The target was a shikimate 5-dehydrogenase-like protein from Pseudomonadota.

Target sequence: MINKDTQLCMSLSGRPGNFGTMFHNYLYEKLGLNFIYKAFTTQDIEYAVKGVRALGIRGCAVSMPFKESCMPFLDEIHPSAQAIESVNTIVNDNGFLRAYNTDYIAIVKLIEKYRLDKMHG

Starting nanobody, numbered sequentially along the chain: QVQLVESGGGSVQPGESLRLSCQASGRFFFINIMAWYRQAPGKQRELVARIGNNGKETYGDSAWGRFTISRDNTRNTVYLQMTSLNVEDTAVYYCNGVTFIGFFGLPGEEYWGRGTQVTVSS

The predicted pose of the binder on its target:
């Protein structure tokens, strides 16, 4: 299933857990999205964020302790992250790194939009 | 800017087959999920079939077992092969495309075609 066109999303946190990895990979597979997700930690936030840009990693979720320290290496902060002075999501658009802050409500709407509870396949 | 253009609709008799095509155009566009929806007169629009860019197919109740969705990623084209058509399949069929930016809390873009008429009558 993983191939040369598979896009990588990742996370950066001080203590990586399994929830984000299991949640994202489950939904990617369920919806037929050619993505994979892996949780990481780092000893060097600057090189980690530069790696996101350099390797064409599609996106990077961010949690403690990196939510503020990653910001100097980003190209733009979306109003959703500006409002609470905290980043939880970095998106890489062809080398341009834009930060967001997402919430649970959008995830619930996605499940409803794709009618994940009523599909044959 | 992305445009979805359907083709292959028309009039057929019960029991016959049709193949619908939907071409996506756009220079900087990659559609992650493509789908066919239909709307019969007096009915709500309903999902017929969906295909992800990893090739996973899902089907609505009305299509399961009779219709096959397929996709050519190099041409950004989706197909719907319809077999054993009956009068209840008469509808306007719409192509739908959705982009995905990697995280479920972020909105992608959604695109709709203008539709193609399929009419099944004896």
């Amino acid at each position: 299933m993983i191939n040369k066109d598979t896009q990588l999303c990742m996370s950066l946190s001080g203590r990586p857990g399994n929830f984000g990895t299991m949640f994202h990979n489950y939904l990617y597979e369920k919806l037929g999205l050619n993505f994979i997700y892996k949780a990481f930690t780092t000893q060097d936030i600057e090189y980690a964020v530069k790696g996101v840009r350099a390797l064409g990693i599609r996106g990077c979720a961010v949690s403690m302790p990196f939510k503020e320290s990653c910001m100097p290496f980003l190209d733009e902060i979306h109003p959703s992250a500006q409002a609470i002075e905290s980043v939880n999501t970095i998106v890489n658009d062809n080398g341009f790194l834009r930060a967001y802050n997402t919430d649970y409500i959008a995830i619930v709407k996605l499940i409803e939009k794709y009618r994940l509870d009523k599909m044959h396949g | 800017q992305v445009q979805l253009v359907e083709s292959g609709g028309g009039s057929v008799q019960p029991g016959e087959s049709l193949r619908l095509s939907c071409q996506a155009s756009g220079r900087f566009f990659f559609i992650n999920i493509m789908a066919w929806y239909r709307q019969a007169p007096g009915k709500q629009r309903e999902l017929v079939a969906r295909i992800g860019n990893n090739g996973k197919e899902t089907y609505g109740d009305s299509a399961w077992g009779r219709f096959t969705i397929s996709r050519d990623n190099t041409r950004n084209t989706v197909y719907l092969q319809m077999t054993s058509l009956n009068v209840e399949d008469t509808a306007v069929y719409y192509c739908n495309g959705v982009t995905f930016i990697g995280f479920f809390g972020l909105p992608g873009e959604e695109y709709w075609g203008r539709g193609t008429q399929v009419t099944v009558s004896s």

All structures and effects on binding described here were computed, and none was measured experimentally.

## Candidate 1: N32D and G52Y

The nanobody mutations N32D in CDR1 and G52Y in CDR2 together ranked far worse than the parent sequence. N32 had grazed target L33 and F35, while G52 lay at the margin of target L31 and G32. The candidate could not be placed reliably. A charge beside hydrophobic residues or a ring in place of glycine could each have been responsible.

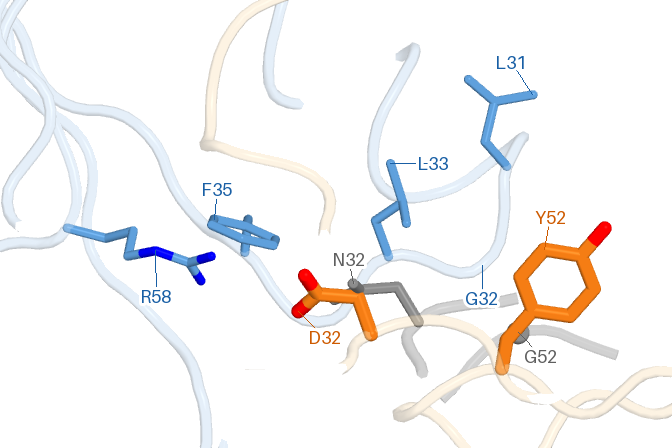
Binder mutations N32D and G52Y are shown near target L31, G32, L33 and F35, with old side chains in gray, new ones in orange and target residues in blue. These views use one predicted model apiece and draw its polar contacts as dashes; the discussion ignores those that don't recur across predictions.

## Candidate 2: N53S and F100E

Combining N53S with F100E was predicted to be very harmful. In CDR2, N53 had hydrogen-bonded to the backbone of target G32 and N34, and in CDR3, F100 had rested against target Y28, L33 and F35. No dependable pose emerged. Glutamate seemed a poor partner for that nonpolar patch, although its effect could not be separated from that of the serine.

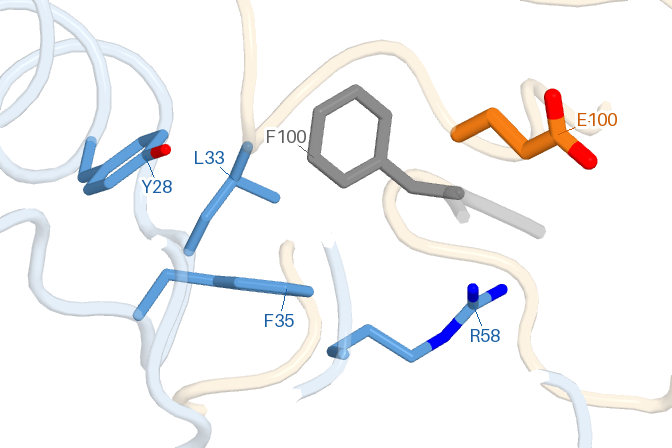
Binder mutation F100E is shown with target Y28, L33, F35 and R58.

## Candidate 3: R50L and Y59E

With the CDR2 mutations R50L and Y59E, the design ranked worse. L50 packed against target Y114, as the arginine had, but E59 lost the backbone hydrogen bond between Y59 and target H120. Binder L47 also left target M119. Despite new contacts elsewhere, the hold on the target's C-terminal loop appeared to have loosened.

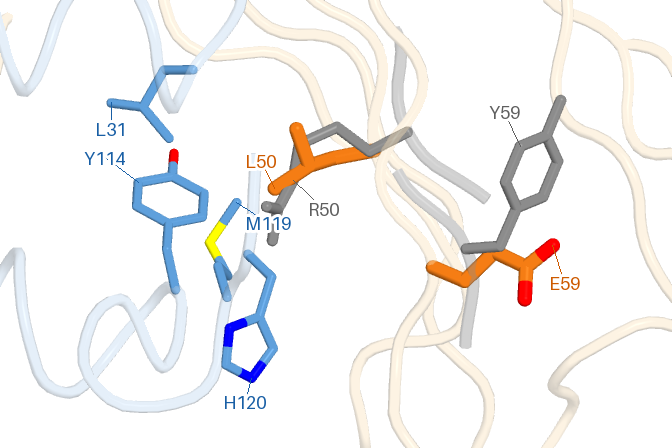
Binder mutations R50L and Y59E are shown with target L31, Y114, M119 and H120.

## Candidate 4: Y59N and L106D

A candidate carrying Y59N and L106D ranked far worse. The backbone bond from position 59 to target H120 disappeared again. In CDR3, L106 had lain against target Y100 and T102, whereas the shorter, charged aspartate only brushed target T89 and T102. The pose shifted, perhaps because two separate supports had been weakened at once.

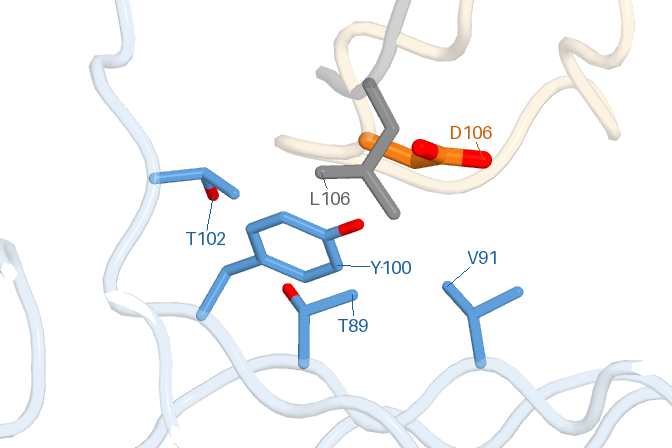
Binder mutation L106D is shown with target T89, V91, Y100 and T102.

## Candidate 5: N32L and F104V

The pairing of N32L and F104V was predicted to be harmful. L32 packed more fully against target L33 and F35 than asparagine had. However, F104 in CDR3 had filled a largely helical pocket formed by target H24, L27, Y28, L31, L33 and L110, and valine reached only L27 and Y28. Binder F100 and G102 also lost their contacts with target Y28. An underfilled pocket probably outweighed any gain at position 32.

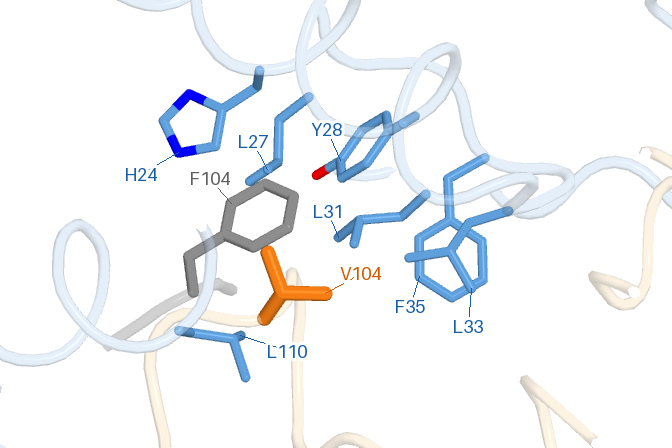
Binder mutation F104V is shown with target H24, L27, Y28, L31, L33 and L110.

## Candidate 6: N53L

On its own, N53L ranked far worse. Asparagine had bonded to the backbone of target G32 through its main chain and to that of target N34 through its side chain. Leucine, whose side chain cannot form hydrogen bonds, yielded no trustworthy complex. This suggested that the target's loop needed a polar partner here.

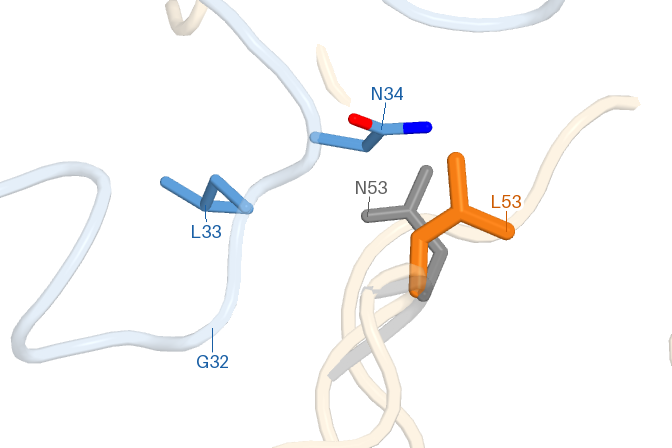
Binder mutation N53L, laid onto the parent's pose, is shown with target G32, L33 and N34.

## Candidate 7: I33F

The CDR1 mutation I33F was predicted to be strongly harmful. Phenylalanine kept the isoleucine's contacts with target L33 and Y114 and added target L31, while binder N54 lost touch with target L33. These small changes did not explain so large a penalty, though the ring may have crowded a space suited to isoleucine.

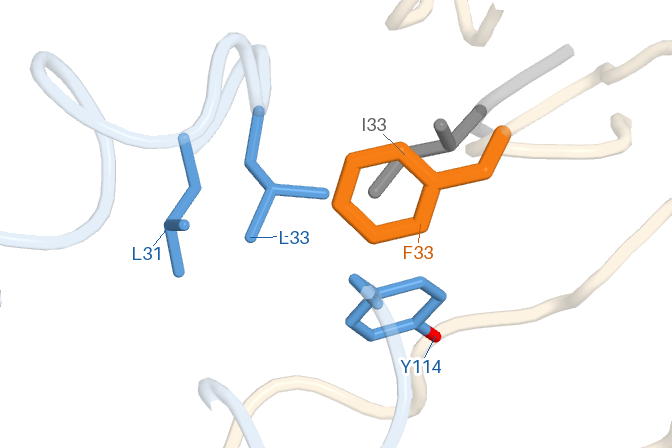
Binder mutation I33F is shown with target L31, L33 and Y114.

## Candidate 8: N54Q and T58V

Introducing N54Q and T58V into CDR2 produced a design that ranked far worse. N54 had shared a backbone hydrogen bond with target G32 and nestled against target G32, L33 and N34, while T58 had met target M119. Both mutations were conservative, yet the pose became uncertain, and neither could be blamed individually.

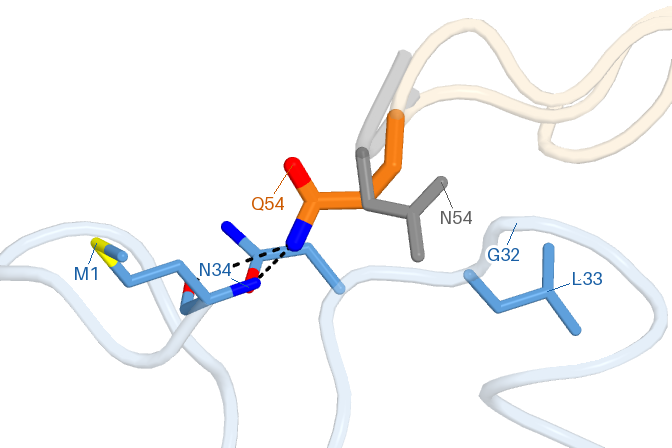
Binder mutation N54Q is shown with target M1, G32, L33 and N34.

## Candidate 9: G52Y and N53R

Together, G52Y and N53R were predicted to be very harmful. They put long side chains where G52 had skirted target L31 and G32 and where N53 had bonded to the target backbone. As in the earlier candidate containing G52Y, no reliable pose was found, consistent with a shortage of room beside this loop.

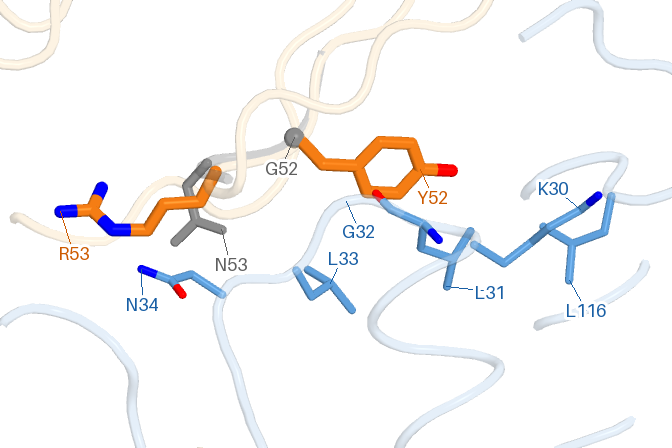
Binder mutations G52Y and N53R, laid onto the parent's pose, are shown with target L31, G32, L33 and N34.

## Candidate 10: G105N

The CDR3 mutation G105N ranked better. Glycine had made only glancing contact with target T102 and A106. Asparagine hydrogen-bonded to target T102 and the backbone of target D103, and packed against target T102 and I105. Its amide, able both to donate and to accept hydrogen bonds, apparently engaged polar groups that glycine had left unused. This candidate became the parent sequence.

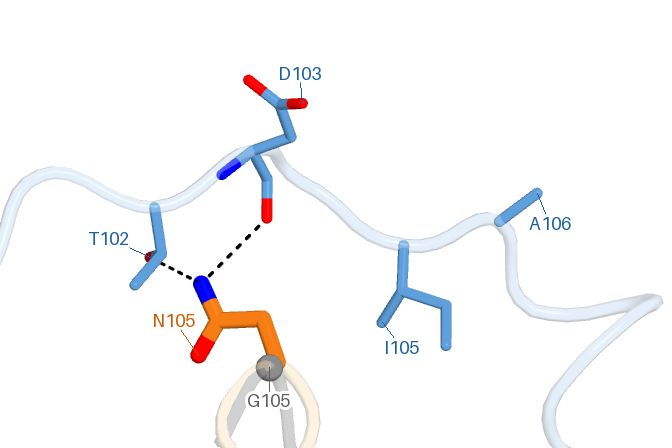
Binder mutation G105N is shown with target T102, D103, I105 and A106.

## Candidate 11: N53D

In the new parent sequence, N53D ranked worse. Aspartate retained the hydrogen bonds to target G32 and N34 and also touched target L33, so lost contacts did not account for the result. The similar shape may have preserved the pose, while a negative charge was less well tolerated against the target backbone than a neutral amide.

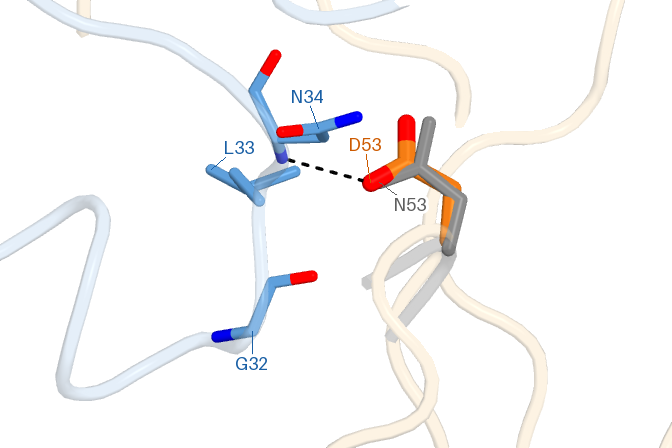
Binder mutation N53D is shown with target G32, L33 and N34.

## Candidate 12: N54Q and L106K

A large predicted harm followed from N54Q combined with L106K. Q54 kept the contacts with target G32 and N34, and K106 still lay against target Y100 and T102. Elsewhere, packing was lost between binder F104 and target L33, binder N105 and target T102, and binder T58 and target G121. The longer amide or the added charge may have disturbed the fit, but the contacts did not distinguish between them.

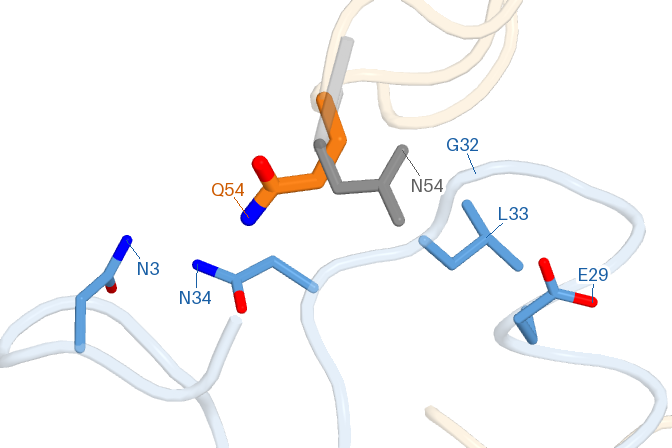
Binder mutation N54Q is shown with target E29, G32, L33 and N34.

## Candidate 13: E57I

The CDR2 mutation E57I was predicted to be harmful. Glutamate had only skimmed target H120 and G121, and isoleucine made no lasting contact. Binder L47 and T58 both lost target M119, and binder R50 lost a hydrogen bond to the backbone of target Y114. The effect therefore seemed indirect, acting through neighbouring residues.

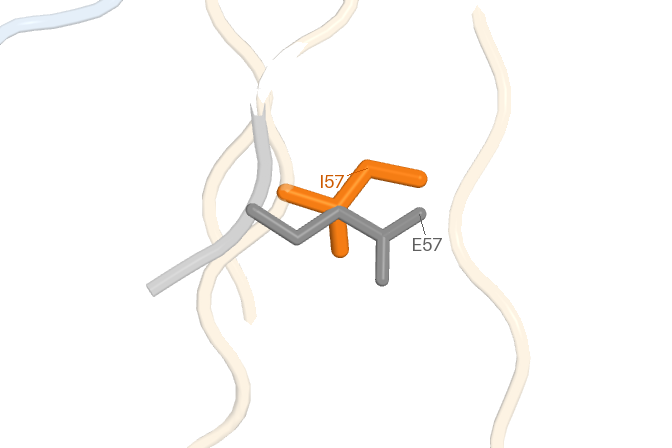
Binder mutation E57I is shown, with no target residue close enough to be drawn.

## Candidate 14: R50Y and I101V

R50Y and I101V were jointly predicted to be helpful. Tyrosine exchanged the arginine's bond to the backbone of target Y114 for packing against target L31, Y114 and M119, a wider reach than leucine had achieved. In CDR3, V101 largely gave up the isoleucine's backbone bond to target R58 and its packing on target V91. Binder I33 and L47 gained contact with target Y114, although binder F104 lost it. The aromatic ring was the more plausible source of the benefit, but neither mutation was tested alone. Both were carried into the parent sequence alongside G105N.

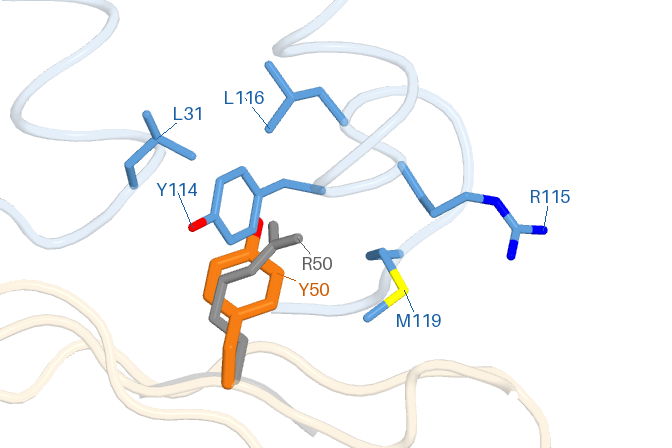
Binder mutation R50Y is shown with target L31, Y114 and M119.

## Candidate 15: G52R

Against this parent sequence, G52R ranked far worse. Glycine had sat just within reach of target L31 and G32, and with arginine the binder had no convincing placement. Together with the tyrosine candidates, this implied that the position needed the small size or backbone flexibility of glycine.

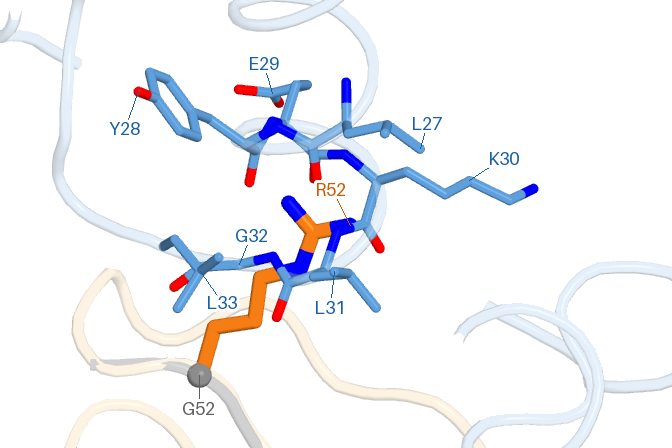
Binder mutation G52R, laid onto the parent's pose, is shown with target K30, L31, G32 and L33.

## Candidate 16: N53R and F104G

The combination of N53R and F104G was predicted to be severely harmful. R53 kept the backbone bond to target G32 but lost the bond to target N34. G104 formed a backbone hydrogen bond with target I107, yet abandoned all the packing that phenylalanine had supplied. Emptying the pocket was probably costly, although the arginine may also have contributed.

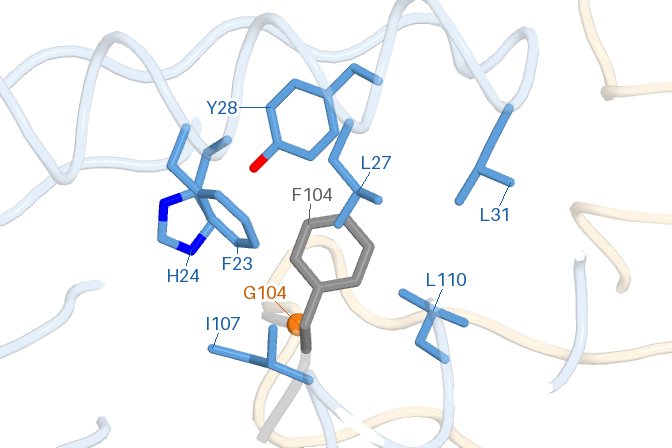
Binder mutation F104G is shown with target H24, L27, Y28, L31, I107 and L110.

## The resulting design and the target's preferences

The best design was candidate 14, carrying R50Y, I101V and G105N. It ranked far better than the starting nanobody and had a confidently predicted interface.

Final sequence: QVQLVESGGGSVQPGESLRLSCQASGRFFFINIMAWYRQAPGKQRELVAYIGNNGKETYGDSAWGRFTISRDNTRNTVYLQMTSLNVEDTAVYYCNGVTFVGFFNLPGEEYWGRGTQVTVSS

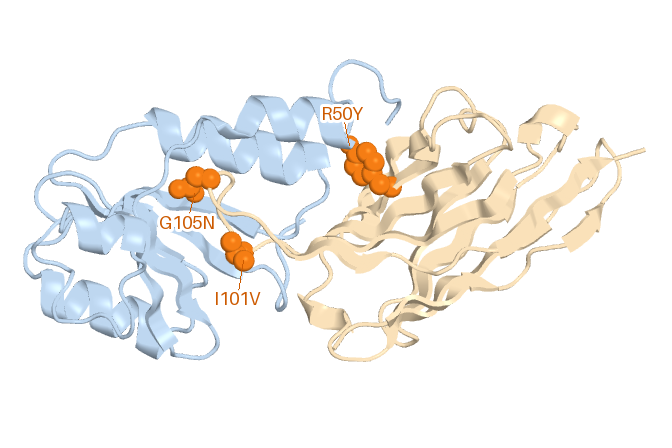
The whole final complex is shown with the target in pale blue, the binder in pale orange and the mutated side chains as orange spheres.

The predictions favored an aromatic core in CDR3, with binder F100 against target Y28, L33 and F35, and binder F104 in the pocket between the target's helices. Binder F103 lay across target strands at C9, Y37, G59 to A61 and T89, but was never varied. Beside this core, they favored an amide at binder position 105, finally bonded to target T89 and T102, and leucine at 106 against target Y100.

Along the target loop from G32 to N34, the predicted preference was for a compact CDR2, with glycine at 52 and asparagine at 53 and probably 54. Around target Y114 and M119, the favored arrangement comprised binder I33, L47, Y50 and T58, with Y59 bonded to the backbone of target H120 and E57 apparently providing indirect support.

The predictions argued against added bulk at binder positions 33 and 52, and against replacing N53 or E57. Smaller residues at 104, charges at 100 or 106 and replacements of Y59 also appeared unfavorable, though these were seen only in paired mutations.